Student: The target is a ricin B lectin domain-containing protein from an unclassified Peniophora.

Target sequence: MLFSSLLALASAALVSATPTKRADNREWINLKAIYGYEGQDLCVGFPFPADSNYLGGAICETGNSKLSQLTTLIALYGVGKSGLLEIPKWGCPTSTGVSLVGASNIPIVKCNIDDKNQFWTIQNNGTVTNDATGTCLTLGKKAPGAPLTLNTCAGPQEPLATAQLFYYNDVSSY

Starting binder: RKSFKEALKEFLEENPNPTYLELYKFVDDYLQDADDEELIEFRDNQEDIFEFLKKHLKNYSSFISSFR

In silico complex, binder last:
Amino acid sequence: MLFSSLLALASAALVSATPTKRADNREWINLKAIYGYEGQDLCVGFPFPADSNYLGGAICETGNSKLSQLTTLIALYGVGKSGLLEIPKWGCPTSTGVSLVGASNIPIVKCNIDDKNQFWTIQNNGTVTNDATGTCLTLGKKAPGAPLTLNTCAGPQEPLATAQLFYYNDVSSY
Amino acid sequence: RKSFKEALKEFLEENPNPTYLELYKFVDDYLQDADDEELIEFRDNQEDIFEFLKKHLKNYSSFISSFR
Repeated sequence: MLFSSLLALASAALVSATPTKRADNREWINLKAIYGYEGQDLCVGFPFPADSNYLGGAICETGNSKLSQLTTLIALYGVGKSGLLEIPKWGCPTSTGVSLVGASNIPIVKCNIDDKNQFWTIQNNGTVTNDATGTCLTLGKKAPGAPLTLNTCAGPQEPLATAQLFYYNDVSSY
Repeated sequence: RKSFKEALKEFLEENPNPTYLELYKFVDDYLQDADDEELIEFRDNQEDIFEFLKKHLKNYSSFISSFR
């Protein structure tokens, strides 16, 4: 297994290397909302500023932004395969085990391959689901620093539908 | 080099009502020269940085409600 913390910060290695692929075939990605913030892309990651370790919205930029690289690099399988969502060196976002509409932040905790609350699947329709709860990753406020929540997956005409749609880019391209 | 908090305090004194992107750019510029240990420390101390912002940001309530 790669030493994910050093490669995960990518900023430390940008001088020398493209991010290496993990042995478990999860990809280094940016997971992007379908809407931005003030002309910038908006990603799922480690928010800034944050009062605790939770999954939130973060500005993603290409190129040399250290803050973007620090906050938006994640490991996850591509469409259709369940796995740990990993924020390198920090840990893995987890459900609280109960699906509540907009009720709780998604904490980032120590990765545990035996904990179904830490397993996520990118669906063909662009939603990201939590395996344990069957609920959808939701960025209800269209802003960096905003917490992601888990909500009942919305139908395409329901108010939360667009807040639950994501796509991803391979970070190996700069 | 100045510590992050020293630099942030000076920034906020000169820019007492920053937009999110103005604060973002300041932090990003500061981090450009950070080594790996400094970047890890930055991530590890987010609660402390958050409380520092709460204390020194004059538009705190408005700033926080714009993204939370």

All structures and binding outcomes here are computed predictions, not measurements.

In the first round, binder S66 grazes target K141 and A143, while F67 rests on target P49, P144 and G145 and shares a backbone hydrogen bond with A146. Does S66→D + F67→N improve or worsen binding?

Tutor: It greatly worsens predicted binding. D66 gains a backbone hydrogen bond to target K141, but N67 loses the ring's contacts and the A146 bond. Lost nonpolar packing may be responsible, though neither substitution is isolated.

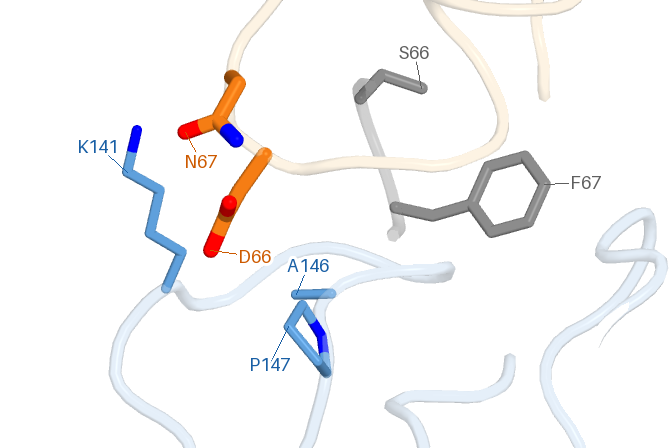
S66→D + F67→N near target K141, A146 and P147, with old side chains gray, new ones orange and target residues blue. Only one of the repeated predictions is pictured each time, with dashes for its possible hydrogen bonds; the text follows the consensus of the predictions, so the two can differ.

Student: Binder A34, in a loop, has no stable contact, and L53 in helix 3 touches target P49. Would A34→R + L53→P be a step backward?

Tutor: Yes, predicted binding falls sharply. The pose shifts, with R34 brushing target K66 and P53 meeting target F48. Proline may distort the helix.

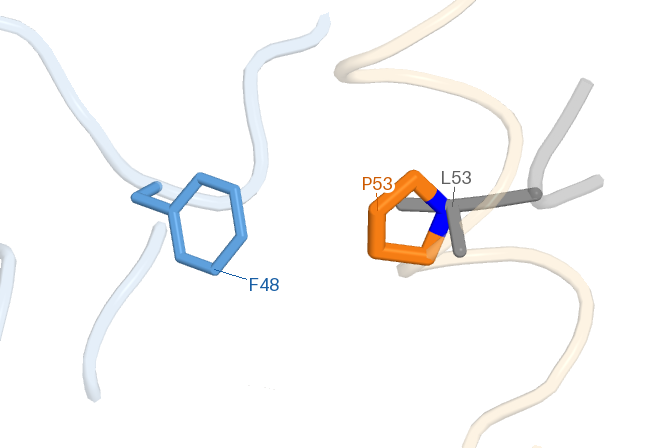
L53→P beside target F48, with the old binder overlaid on the new pose.

Student: Binder L23 in helix 2 only skims target F48. What's the effect of L23→S?

Tutor: Strongly negative, as modelled. Serine makes no lasting contact, and binder F42, I49 and L53 each lose one, suggesting that leucine supports helix 3 from within.

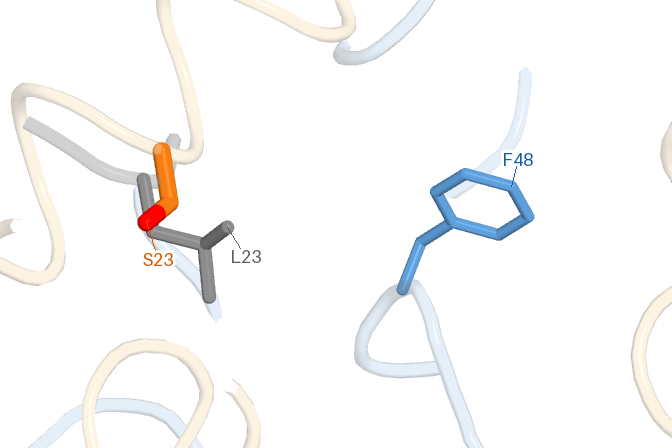
L23→S near target F48.

Student: Binder L39 in helix 3 lightly touches target L70. What does L39→K do to the strength of the complex?

Tutor: It is predicted to weaken it greatly. The lysine sits near target K66, and the positive charges probably repel.

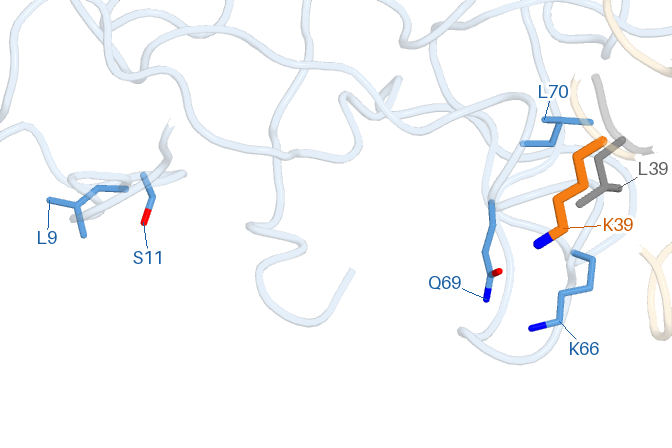
L39→K with target K66, Q69 and L70.

Student: Binder D29 in helix 2 lacks stable contacts, while F67 in helix 4 lies against target P49, P144 and G145. Does D29→S + F67→I help or hurt?

Tutor: It improves predicted binding and becomes the parent, the design that further substitutions build on. S29 remains uninvolved, while I67 keeps target P49, P144 and the A146 backbone bond. Binder L21 gains target Q40 and I59. Position 67 apparently needs no aromatic ring.

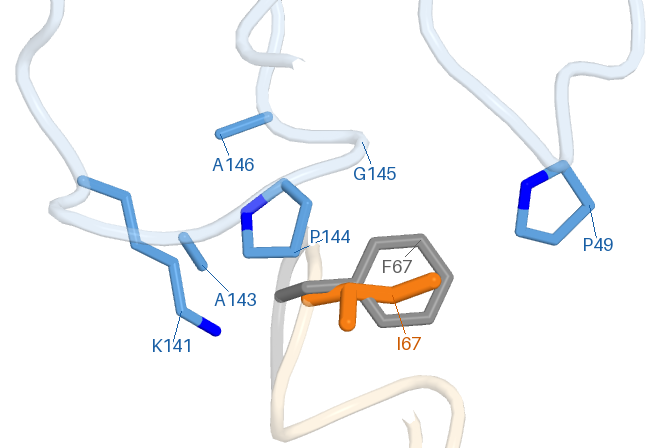
F67→I among target P49, P144, G145 and A146.

Student: In helix 3, binder E47 grazes target A50 and D51, and F50 covers both plus P49. Would E47→R + F50→R be a setback?

Tutor: Yes, a large predicted one. R47 hydrogen-bonds to target N53 and touches W90, and R50 bonds to target A50's backbone. However, position 50 loses target P49, and binder L21 loses target Q40 and I59, which may outweigh those gains.

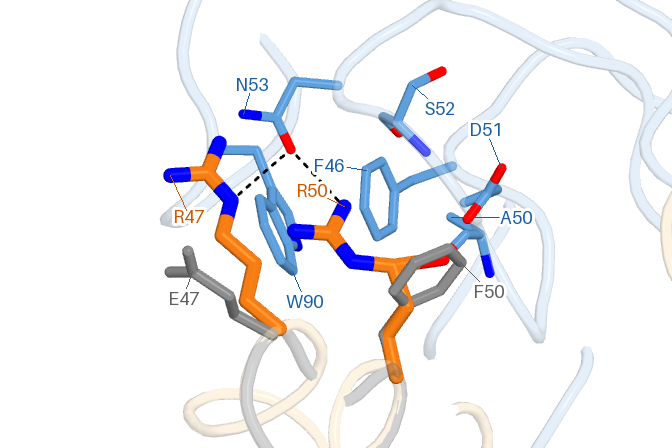
E47→R + F50→R near target A50, D51, N53 and W90.

Student: Binder L21 in helix 2 sits against target Q40 and I59. What's the effect of L21→D?

Tutor: Very negative for predicted binding. Aspartate holds no contact, and binder Y20 and Y24 also lose packing. A short, charged group seems a poor partner for target I59.

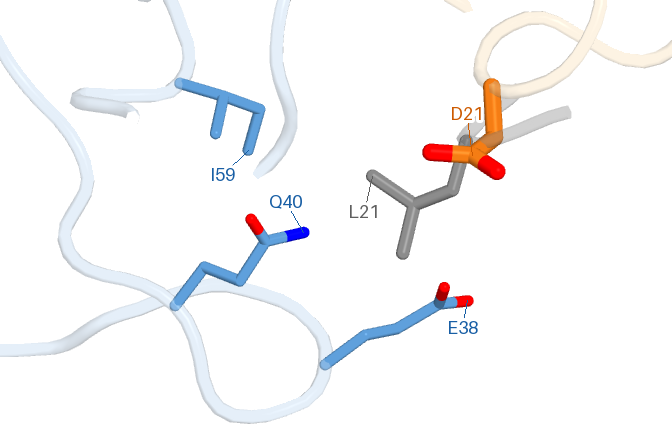
L21→D near target E38, Q40 and I59.

Student: Binder Y24 in helix 2 touches target I59, E61 and L67 and hydrogen-bonds to S68's backbone. Binder F50 covers target P49 through D51. What does Y24→W + F50→H do to the complex?

Tutor: It strengthens it in the prediction, giving a new parent. W24 trades the hydrogen bond for packing against all four residues, and H50 keeps phenylalanine's partners. The broader tryptophan ring may cover its patch better, but either substitution could be responsible.

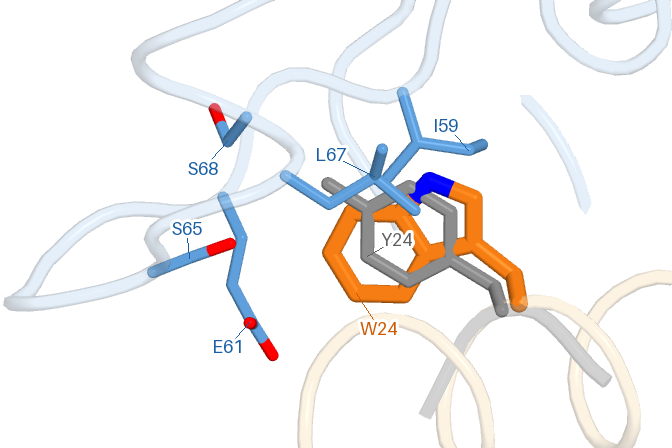
Y24→W with target I59, E61, L67 and S68.

Student: Binder Q46 in helix 3 touches target F46, and binder S66 bonds through its backbone to target K141. Would Q46→W + S66→Y be a step backward?

Tutor: Yes, predicted binding worsens. W46 adds target W90 and Y66 hydrogen-bonds to target Y37, but binder L21 loses target Y37, Q40 and I59. The added bulk may unseat helix 2.

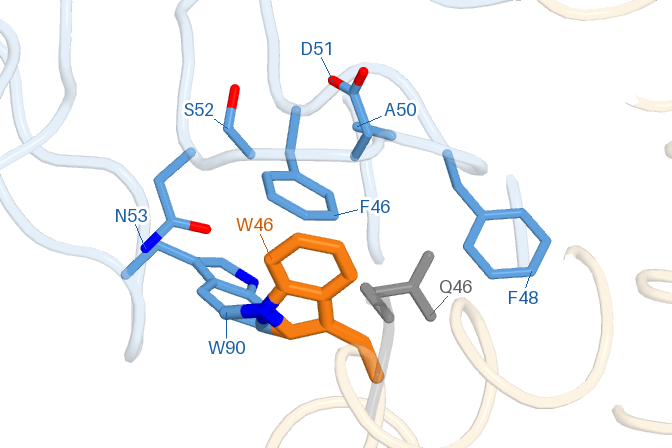
Q46→W near target F46, F48 and W90.

Student: Binder F42 in helix 3 nestles against target F48, L67 and L70. The binder's terminal R68 forms a salt bridge with target D51 and hydrogen bonds with Y54 and K141. What's the effect of F42→L + R68→K?

Tutor: Strongly negative, by prediction. L42 retains only target F48, while K68 keeps the salt bridge but loses target Y54. Leucine may be too small to span the hydrophobic patch.

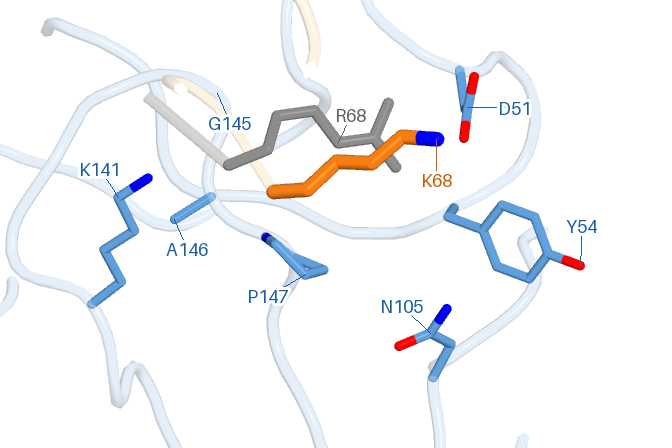
R68→K with target D51, Y54 and K141.

Student: Binder D28 in helix 2 hydrogen-bonds to target S65 and the backbone of K66 and L67, close to the like-charged E61. What does D28→Y do to binding strength?

Tutor: It weakens it severely in the prediction. The variant cannot be placed reliably, so its contacts are unknown. Aspartate probably caps the start of a target helix, a job that suits a small hydrogen-bond acceptor.

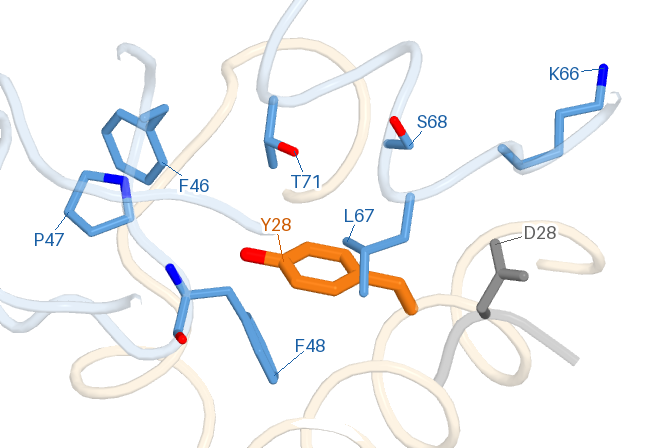
D28→Y overlaid on the parent's pose, near target K66, L67 and S68.

Student: Binder R43 in helix 3 leans on target K89 and W90. Does R43→P improve or worsen binding?

Tutor: It worsens predicted binding. Proline keeps both partners, so the contacts don't explain it, though helix strain might.

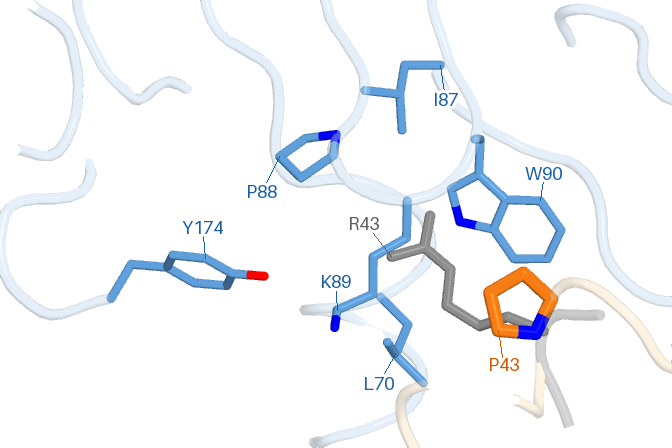
R43→P beside target K89 and W90.

Student: Binder F42 still spans target F48, L67 and L70, and R68 bonds to target D51, Y54 and K141. Would F42→M + R68→M lose ground?

Tutor: Yes, predicted binding drops steeply. M42 keeps only target F48, and M68 exchanges its polar bonds for contact with target G145. Methionine, like leucine, may fail to replace the ring's breadth.

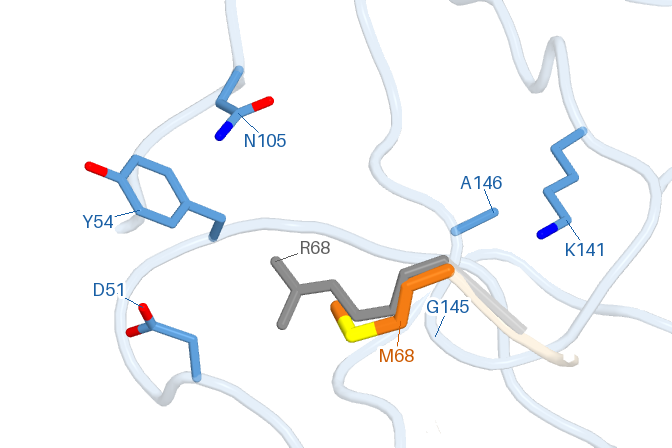
R68→M near target D51, Y54 and G145.

Student: With binder R43 against target K89 and W90, what's the effect of R43→Q?

Tutor: Positive, as modelled, and this becomes the parent. Q43 keeps both partners and adds target L70 and a backbone hydrogen bond to W90. Binder R68 swaps its salt bridge for a bond to target G145. Glutamine plausibly removes repulsion with target K89 while, unlike proline, preserving the helix.

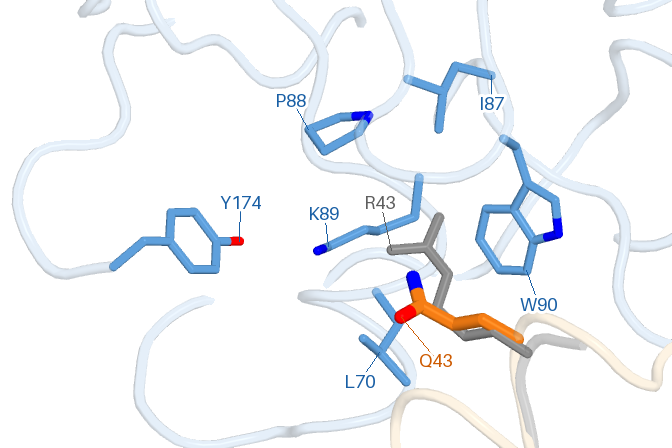
R43→Q with target L70, K89 and W90.

Student: Binder L31 in helix 2 rests on target L67. What does L31→Y do to the complex?

Tutor: It is predicted to weaken it greatly. Tyrosine loses target L67 and merely brushes K66, perhaps because its rigid ring fits poorly there.

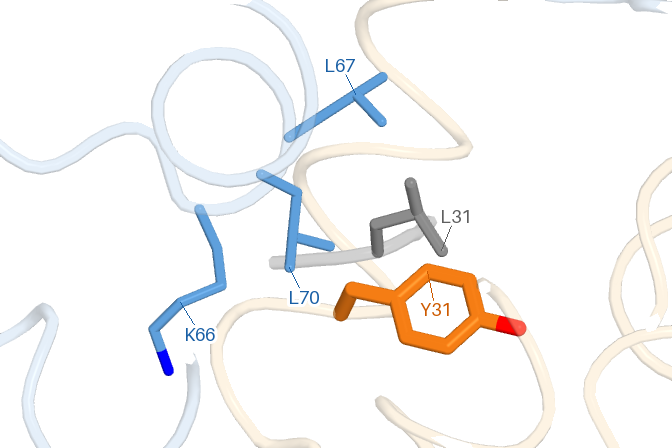
L31→Y near target K66, L67 and L70.

Student: Binder L21 now touches target Y37, E38, Q40 and I59, and Q46 touches target F46 and W90. Does L21→H + Q46→I help or hurt?

Tutor: It hurts predicted binding badly. I46 adds target F48, but H21 keeps only target Q40, and binder Q43 loses its hydrogen bond. Lost leucine packing is a plausible cause, though either substitution could contribute.

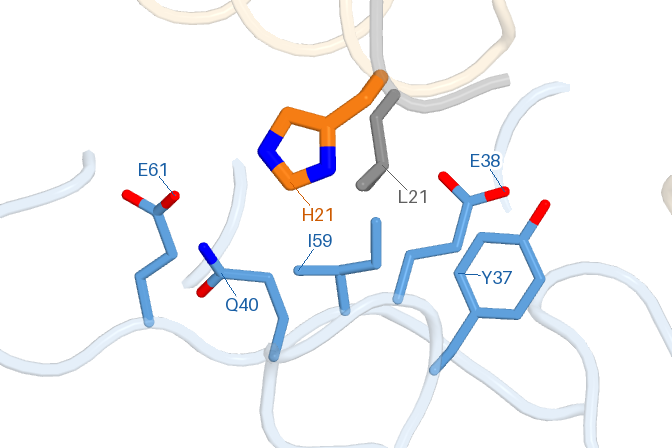
L21→H among target Y37, E38, Q40 and I59.

Student: Binder R68 hydrogen-bonds to target P49, Y54, K141 and G145. Would R68→I be a step backward?

Tutor: No, predicted binding roughly stands still, and the parent stays. Isoleucine only skims target K141 and G145 through P147, so arginine's bonds seem dispensable. That points toward binder F42 in the earlier paired losses, although the parent differed then.

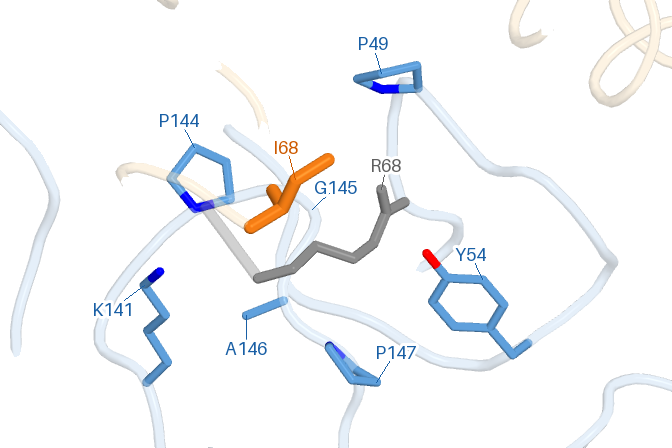
R68→I near target P49, Y54, K141 and G145.

Student: Binder L21 contacts target Y37, E38, Q40 and I59, while H50 covers target P49 through D51. What's the effect of L21→D + H50→E?

Tutor: Strongly negative in the prediction. D21 again loses contact. E50 hydrogen-bonds to target S52 but leaves P49 and lies near the negative D51. L21→D was damaging alone, and repulsion may add to that.

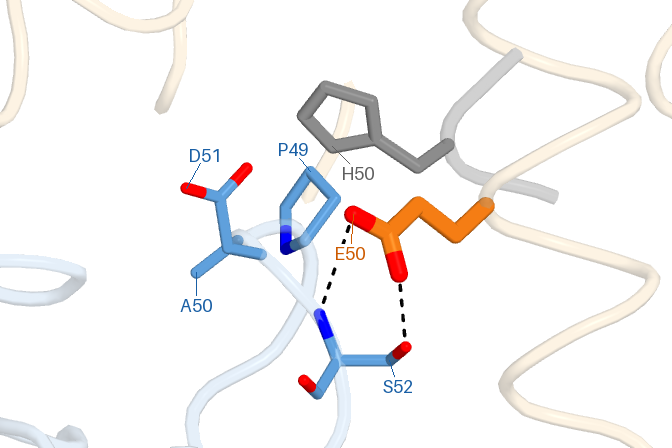
H50→E beside target P49, A50, D51 and S52.

Student: Which design comes out best overall?

Tutor: The one carrying Y24→W + D29→S + R43→Q + F50→H + F67→I. It has a confidently modelled interface and is predicted to bind far better than the start.

Its sequence: RKSFKEALKEFLEENPNPTYLELWKFVDSYLQDADDEELIEFQDNQEDIHEFLKKHLKNYSSFISSIR

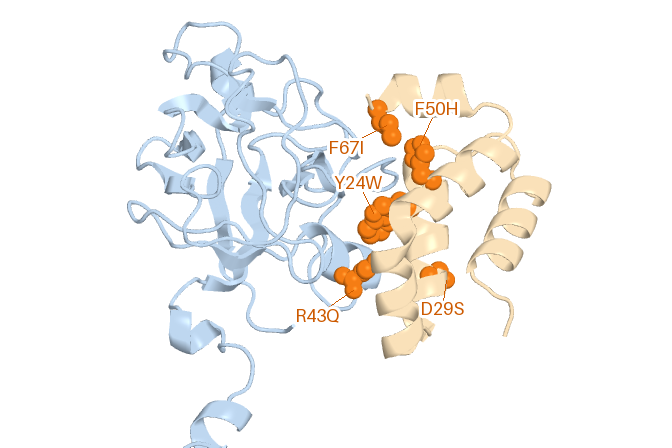
The final complex, with the target pale blue, the binder pale orange and substituted side chains as orange spheres.

Student: What does this target want from a binder?

Tutor: The predictions favor well-fitted hydrophobic packing from helices 2 and 3. That means binder L21 and an aromatic residue at 24 against target I59, L31 against target L67, and probably F42 across target F48, L67 and L70, with binder L23 as support.

Among the binder's polar residues, they favor D28 bonding to target S65 through L67, and neutral Q43 beside target K89 and W90. A ring at binder position 50 and a nonpolar side chain at 67 also look suitable, though that evidence comes from paired substitutions. Position 68 appears more tolerant.

They disfavor proline in helix 3, extra bulk at binder positions 28 and 31, polar replacements for L21 or L23, and new like charges near target K66 or, less certainly, D51.